Student: The site on this bacterial recombinase family protein mixes leucines and valines with charged side chains. How can a binder cover the greasy parts without stranding a charge? The binder is an 84-residue minibinder.

Target: MADTKSSRVIGYACEDEEIALQVDALRNEGVSIIYMEKNDDLDLRPELDRCLASLTDGDTLIVYGIDRIAKSVRDFITVAVMASGLGASIRSLTQPVDTSGPAGALLVKVLKEVVALEERTLNGPLTERAVS

Starting design: SERERERERERRRELLEFMEAVKDTLLMALMGDPGAEERLEEILVEHPMERFEDSPHFQELMRILRSHEVLREVLERALRRKRQ

A model of the two together, with the target as the first chain:
């Protein structure tokens, strides 16, 4: 009964001058599917959105490098926290990042809690009761 | 009063900056930077925590840090250093 849940290994790649390298590396990891983003300059990443929306508990998302899934270090925090919220982990092939390891999972969990607190702090009313 | 509201906005800004610094060190750790723990300890020592003792958001941040063994140990070391 518990064996009906599948844990997929999913690839995400950006179509750039290194696309063949990315795809070869992802295939060597045994990914079940590769989401490939078209190389354009828009801020929108529809394939990343589809990829993230497809994640379920137990999935591993693999990228060739962090720079292929995030525009900045802070952008990566957002993606990693989102994946963790869906029960998925992220692994990079060219950096020592693996959010499924014990240390990585704890750090993402803490990051998730701090981000949520930051949002409440930023968007909530001031703690001062000046409104009454 | 407007003075009280400005003080509270400044305290909120300072707390958000502190949270940002904490997030930066946690990301350093996630990226495998060996200096992340020391950097976090320095941030905790430098922060004027006494100004935020009655802030619910600060109290929650401290709870988050205490909930994870390695972070709790860093926090405890920083608190001991602040008393010195």
């Amino acid at each position: 009964m518990a064996d009906t849940k599948s844990s997929r290994v999913i690839g995400y790649a950006c179509e750039d001058e290194e696309i063949a390298l990315q795809v070869d590396a992802l295939r060597n990891e045994g990914v079940s599917i590769i989401y490939m983003e078209k190389n354009d300059d828009l801020d929108l990443r529809p394939e990343l959105d589809r990829c993230l929306a497809s994640l379920t508990d137990g999935d591993t998302l693999i990228v060739y490098g962090i720079d292929r899934i995030a525009k900045s270090v802070r952008d990566f925090i957002t993606v990693a926290v989102m994946a963790s919220g869906l029960g998925a982990s992220i692994r990079s092939l060219t950096q020592p990042v693996d959010t499924s390891g014990p240390a990585g999972a704890l750090l993402v969990k803490v990051l998730k809690e701090v981000v949520a607190l930051e949002e409440r702090t930023l968007n909530g009313p001031l703690t001062e009761r000046a409104v009454s | 009063s407007e003075r009280e509201r400005e003080r509270e906005r400044e305290r909120r800004r300072e707390l958000l900056e502190f949270m940002e610094a904490v997030k930066d060190t946690l990301l350093m750790a996630l990226m495998g930077d060996p200096g992340a723990e020391e950097r976090l300890e320095e941030i905790l020592v430098e922060h004027p925590m006494e100004r935020f003792e009655d802030s619910p958001h600060f109290q929650e941040l401290m709870r988050i840090l205490r909930s994870h063994e390695v972070l709790r140990e860093v926090l405890e070391r920083a608190l001991r250093r602040k008393r010195q």

Tutor: That depends on how each side chain fits. All structures and binding outcomes here are computed predictions, not measurements. Each step mutates the working design, the best binder so far.

Student: What does Leu16 to Phe do, in the binder's first helix?

Tutor: It scores below the starting design. Leucine lies against the target's Thr121 and Leu122; the ring trades Thr121 for Glu118. Binder residues 23 and 26 also lose nonpolar contacts, so the bulk may disturb the helix's seating.

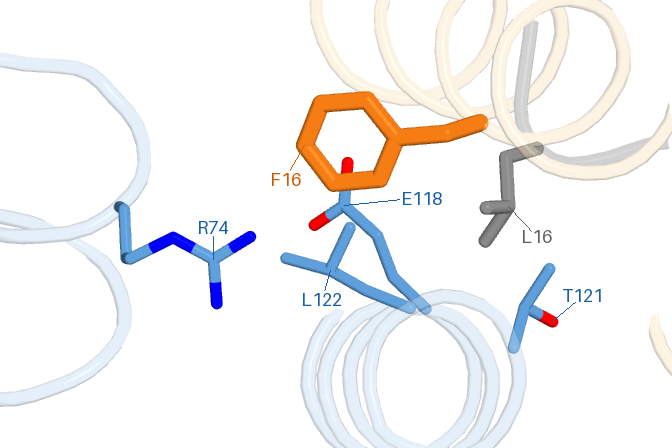
Leu16 to Phe near target Glu118, Thr121 and Leu122, with the old side chain gray, the new orange and the target blue. Each close-up shows one of several predicted models, with close polar atoms joined by dashes; some don't hold up in repeat predictions, and the text doesn't count them.

Student: And Glu4 to Arg, Arg12 to Thr and Leu26 to Tyr?

Tutor: They come out far behind, with no reliable placement. Glu4 has no lasting contact, but Arg12 normally hydrogen-bonds to the target's Gly124 backbone, and Leu26 meets its Val110 and Leu111. Lost reach or added bulk could be responsible.

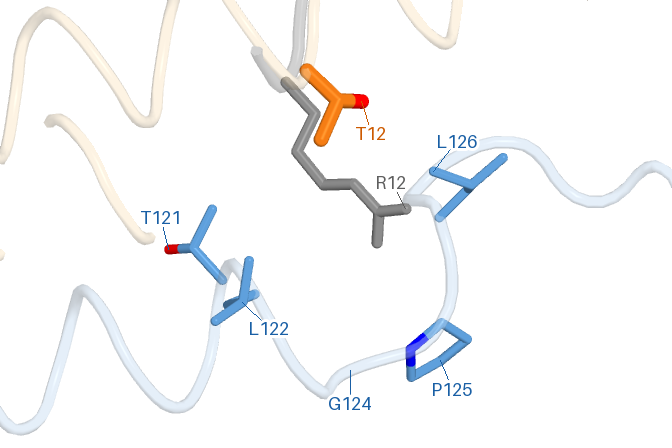
Arg12 to Thr, overlaid on the earlier pose, near target Gly124 and Leu126.

Student: What about Met19 to Ala, Leu27 to Glu and Leu61 to Arg?

Tutor: This scores far below, and its position is uncertain. The original residues cover the target's Leu117, Val73 and Ile77, among others. Shrinking one and charging two probably spoils that hydrophobic cover.

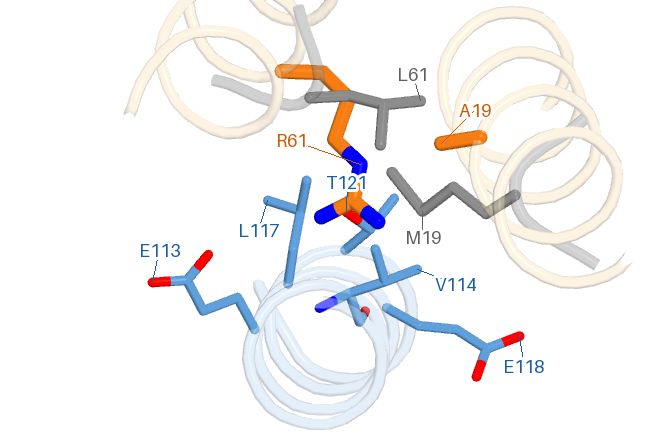
Met19 to Ala and Leu61 to Arg, overlaid on the earlier pose, around target Leu117.

Student: Glu4 to Asp, Leu26 to Gln and Glu60 to Ala?

Tutor: Far behind again, without a convincing complex. Glutamine would bring a polar group to the target's Val110 and Leu111, and alanine may fall short of its Leu117, which Glu60 touches. Their effects cannot be separated.

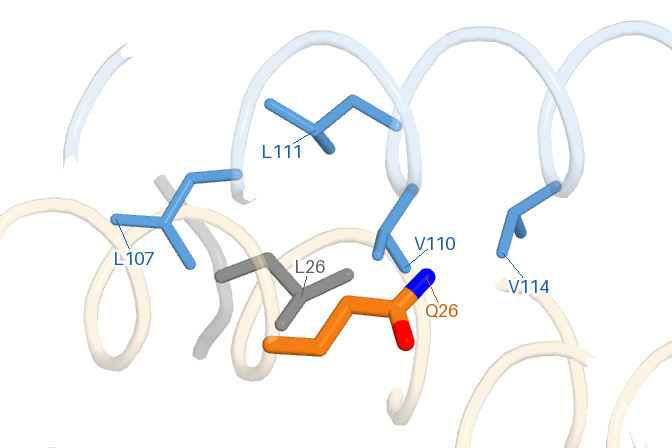
Leu26 to Gln, overlaid on the earlier pose, near target Val110 and Leu111.

Student: Does reversing a charge with Lys23 to Glu matter?

Tutor: It scores about level, so lysine stays. Lysine forms a salt bridge with the target's Glu118 but sits near its Arg74. Glutamate swaps the attraction and repulsion, which plausibly cancel.

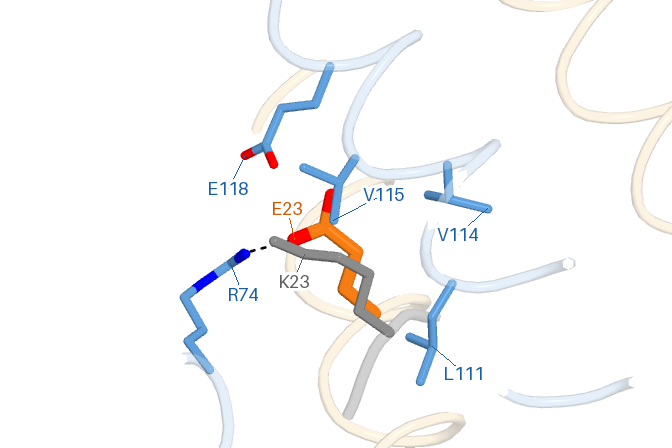
Lys23 to Glu near target Arg74 and Glu118.

Student: How about Leu27 to Gln, Ala29 to Leu and Leu30 to Phe?

Tutor: They come out behind. Gln27 gives up the target's Val73, Leu29 moves from its Leu107 to Ala103, and Phe30 reaches its Phe76 and Val97. The binder shifts and Arg12 loses its hydrogen bond, perhaps outweighing the new packing.

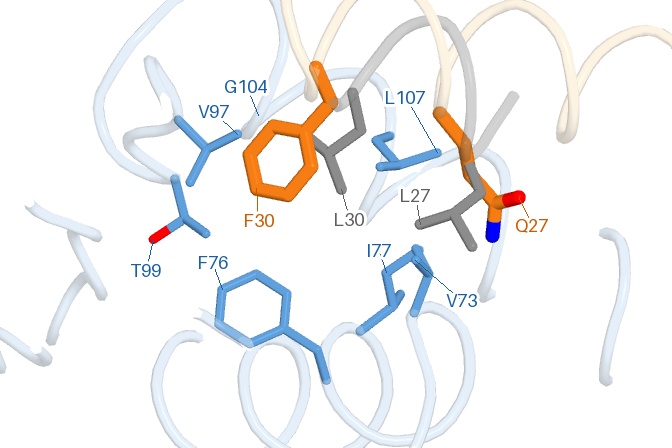
Leu30 to Phe and Leu27 to Gln near target Val73, Phe76 and Val97.

Student: And Glu20 to Asp?

Tutor: Roughly a tie, and it is not kept. Both acids pair with the target's Arg74 and sit near its Glu118, so shortening leaves the same compromise.

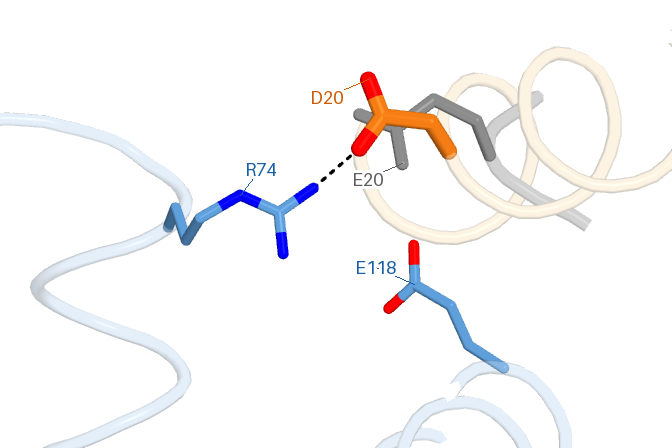
Glu20 to Asp near target Arg74 and Glu118.

Student: What of Lys23 to Asn, His57 to Thr and His68 to Trp?

Tutor: The prediction puts them far behind and finds no dependable arrangement. They remove Lys23's salt bridge and alter both His57, the third helix's hydrogen-bond partner for target Thr121, and His68, a loop residue against target Leu106 and Val110. Any could matter.

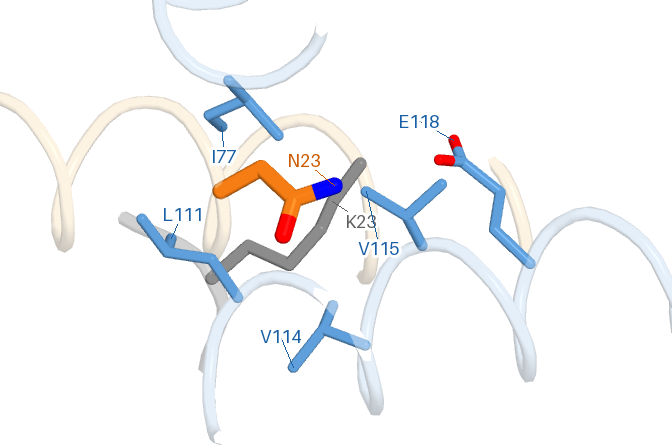
Lys23 to Asn near target Val114 and Glu118.

Student: Glu20 to Arg, Leu27 to Trp and Ala29 to Tyr?

Tutor: These score above, and all enter the working design. Where leucine met the target's Val73 and Ile77, tryptophan spreads across Ile66, Val73 and the Ala70 to Ser72 loop. Arg20 gives up the bridge to target Arg74 and only grazes Glu118, but no longer repels it. Tyr29 keeps target Leu107. The broad ring may help, though no mutation is isolated.

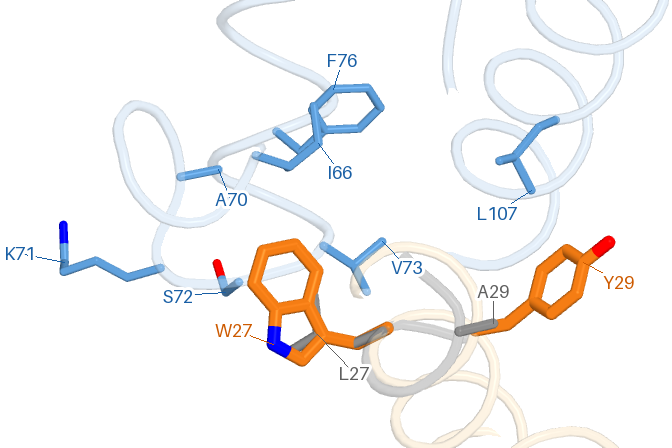
Leu27 to Trp and Ala29 to Tyr, with the old binder overlaid on the new pose, near target Ile66, Val73 and Leu107.

Student: Then Met19 to Leu, Lys23 to Val and Met31 to Phe?

Tutor: They fall far behind, with no trustworthy pose. Valine cannot form Lys23's bridge to target Glu118, while the others replace flexible methionines beside the target's Leu117 and Ile66. Charge or shape could explain it.

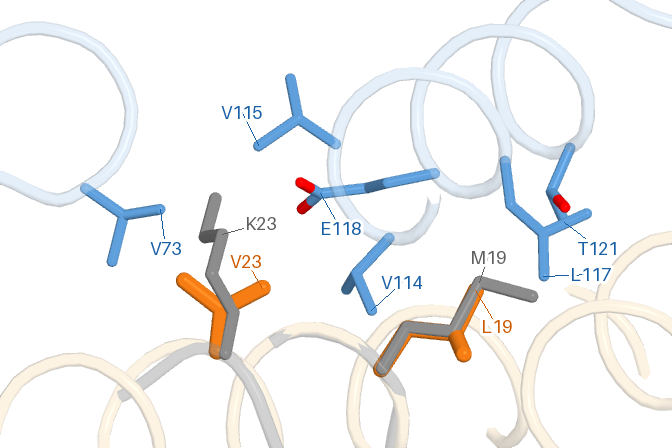
Lys23 to Val and Met19 to Leu, overlaid on the earlier pose, near target Leu117 and Glu118.

Student: What about Met19 to Ile alone?

Tutor: It comes out ahead and is carried forward. Both residues contact the target's Leu117, Glu118 and Thr121, but now Arg20 settles against Glu118 and Lys23 against target Val114. The compact, branched side chain may seat its neighbours better.

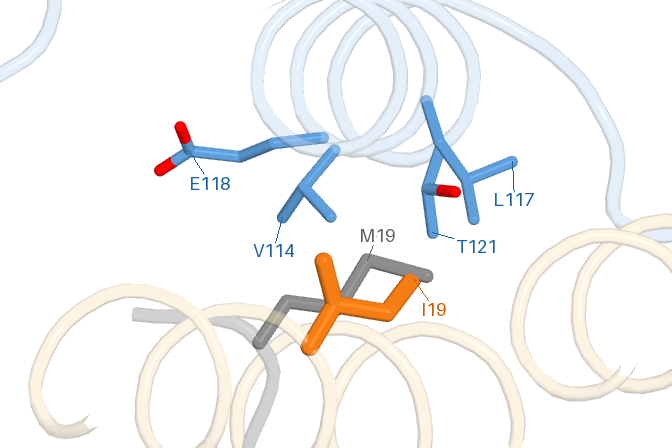
Met19 to Ile near target Leu117, Glu118 and Thr121.

Student: And Ile19 to Asn?

Tutor: That scores below the working design. Asparagine hydrogen-bonds to the target's Val114 backbone but loses Leu117 and Thr121. One polar bond apparently does not repay the lost packing.

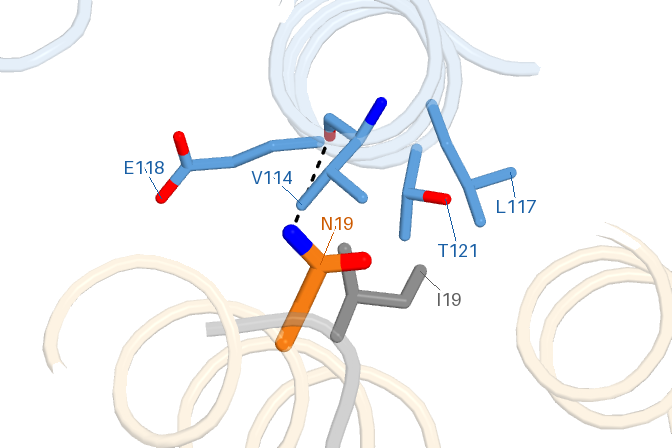
Ile19 to Asn near target Val114, Leu117 and Thr121.

Student: How does Lys23 to Tyr fare?

Tutor: Far behind. Tyrosine keeps the target's Val114 and Glu118 and adds Val73, but the salt bridge goes, as does His57's hydrogen bond. Since glutamate scored level earlier, this position may favor a flexible, charged side chain with a partner of opposite sign.

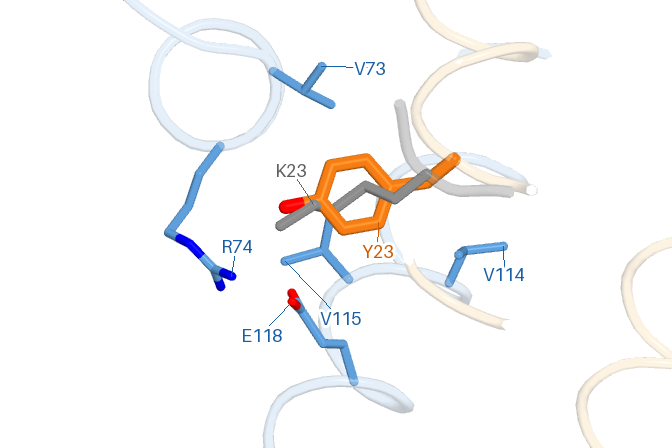
Lys23 to Tyr near target Val73, Val114 and Glu118.

Student: Ile19 to Arg, Arg20 to Tyr and Met31 to Phe?

Tutor: They score far below, and the placement is unresolved. Ile19's hydrophobic spot gains a charge, Arg20's salt bridge to target Glu118 becomes impossible, and a ring replaces methionine beside target Ile66 and Asp67. Each is a plausible cost.

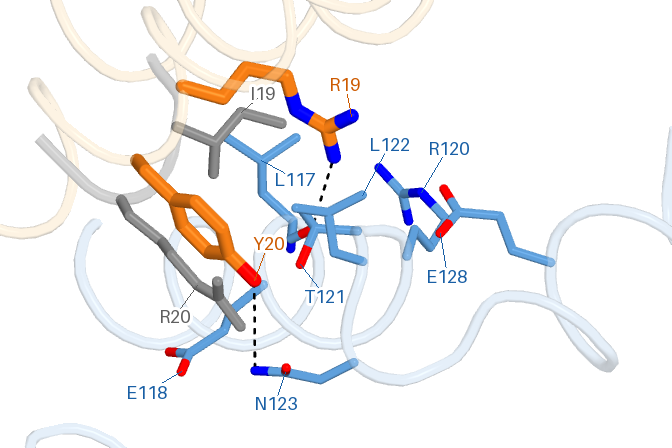
Ile19 to Arg and Arg20 to Tyr, overlaid on the earlier pose, near target Leu117 and Glu118.

Student: What about Leu26 to Asn, Leu61 to Met and Ile64 to Leu?

Tutor: The set comes out far behind. Asn26 bonds to the target's Leu107 backbone but loses its Val114. Met61 picks up that valine, while Leu64 lets go of it and target Val110. Thinner cover on this target helix is the likely price.

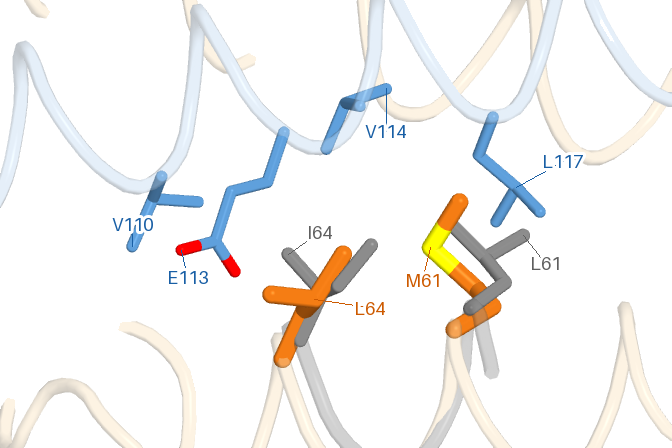
Ile64 to Leu and Leu61 to Met near target Val110, Val114 and Leu117.

Student: And Glu60 to Met?

Tutor: It scores about the same, so glutamate remains. Either touches the target's Leu117, suggesting that the carbon chain matters more here than the charge.

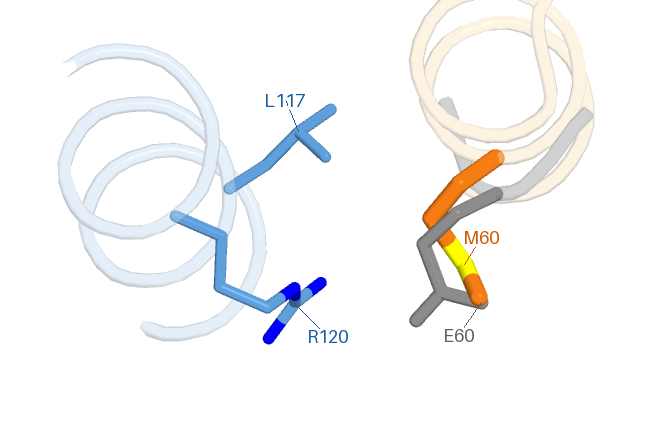
Glu60 to Met near target Leu117 and Arg120.

Student: Arg12 to Trp, Ile19 to His and Trp27 to Phe?

Tutor: These come out behind. Trp12 reaches the target's Thr121 and Thr127 but forfeits the Gly124 hydrogen bond. His19 bonds to the target's Val114 backbone and loses Thr121. Phe27 touches target Val73 and Phe76 but leaves the loop. The losses seem to outweigh the gains.

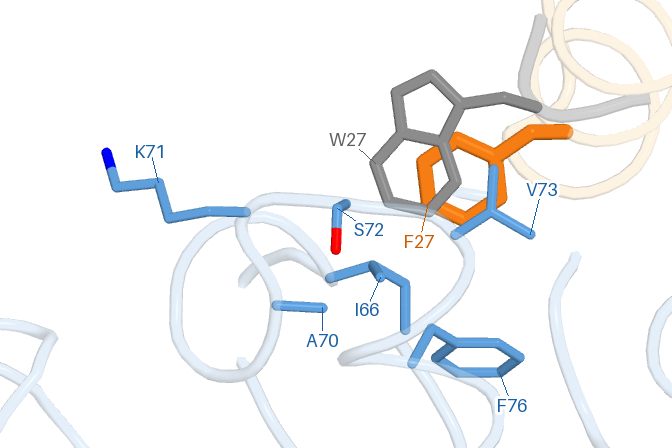
Trp27 to Phe near target Ala70, Lys71, Ser72, Val73 and Phe76.

Student: What of Arg11 to Thr, Lys23 to Val and Trp27 to Leu?

Tutor: They score far below, with no credible pose. Arg11 has no stable contact, so suspicion falls on losing Lys23's salt bridge and Trp27's broad cover of the target's loop.

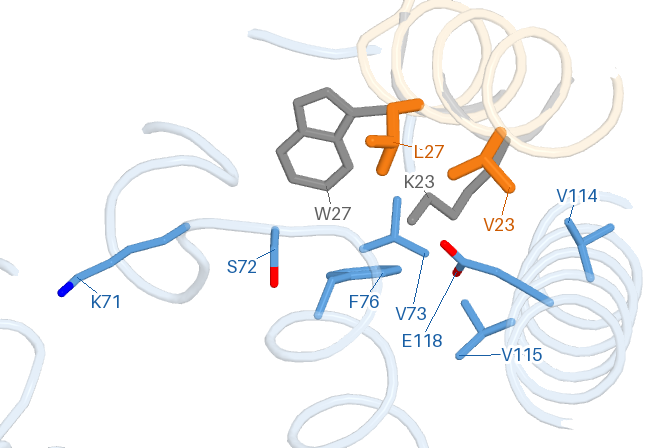
Trp27 to Leu and Lys23 to Val, overlaid on the earlier pose, near target Lys71, Val73 and Glu118.

Student: And Arg11 to Met, Pro56 to Gly and His57 to Leu?

Tutor: They come out ahead and are kept. Met11 gains a contact with the target's Leu126. Leu57 gives up histidine's hydrogen bond but retains target Leu117, Arg120 and Thr121 and also reaches Leu126. Gly56 just brushes target Glu128, where proline made no steady contact. Enclosing Leu126 may explain the gain, though credit belongs to the set.

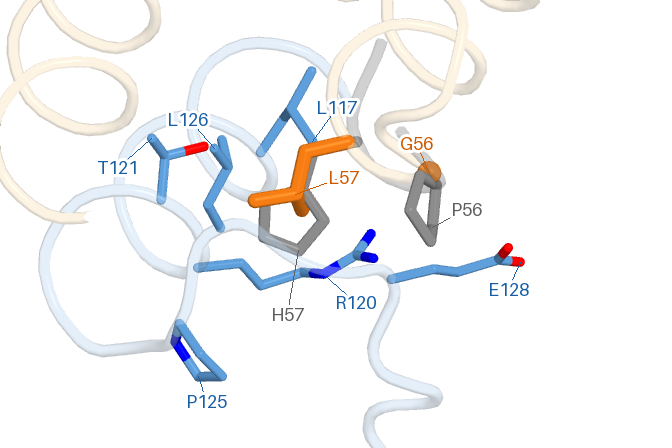
His57 to Leu and Pro56 to Gly near target Leu117, Thr121, Leu126 and Glu128.

Student: Which design is best overall?

Tutor: That one, which scores far above the start and has a confidently predicted interface.

Final design: SEREREREREMRRELLEFIRAVKDTLWMYLMGDPGAEERLEEILVEHPMERFEDSGLFQELMRILRSHEVLREVLERALRRKRQ

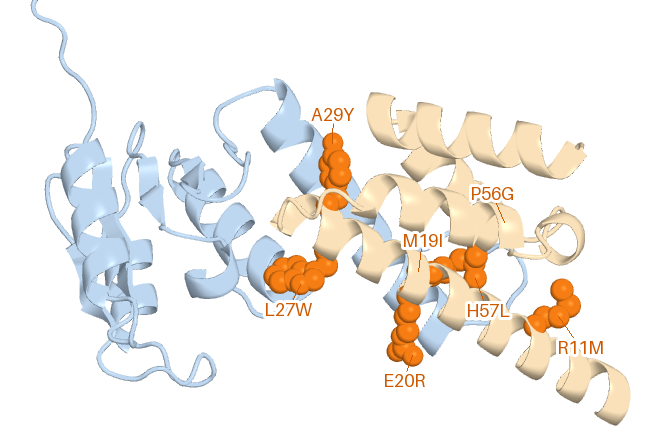
The final complex, with the target pale blue, the binder pale orange and side chains changed from the start as orange spheres.

Student: So what does this target want?

Tutor: The predictions favor hydrophobic cover along the target helix from Leu106 to Leu122, supplied by the binder's Leu16, Ile19, Leu26, Leu61 and Ile64. They favor Lys23 and Arg20 pairing with target Glu118, a broad Trp27 against the target loop leading into Val73, and nonpolar Met11 and Leu57 around target Leu126. The preferences at 11, 20, 26, 27, 57, 61 and 64 are less certain because they rest mainly on grouped mutations.

They disfavor aromatic rings at binder positions 16 and 23, and trading hydrophobic packing for a backbone hydrogen bond at 19 and probably 26.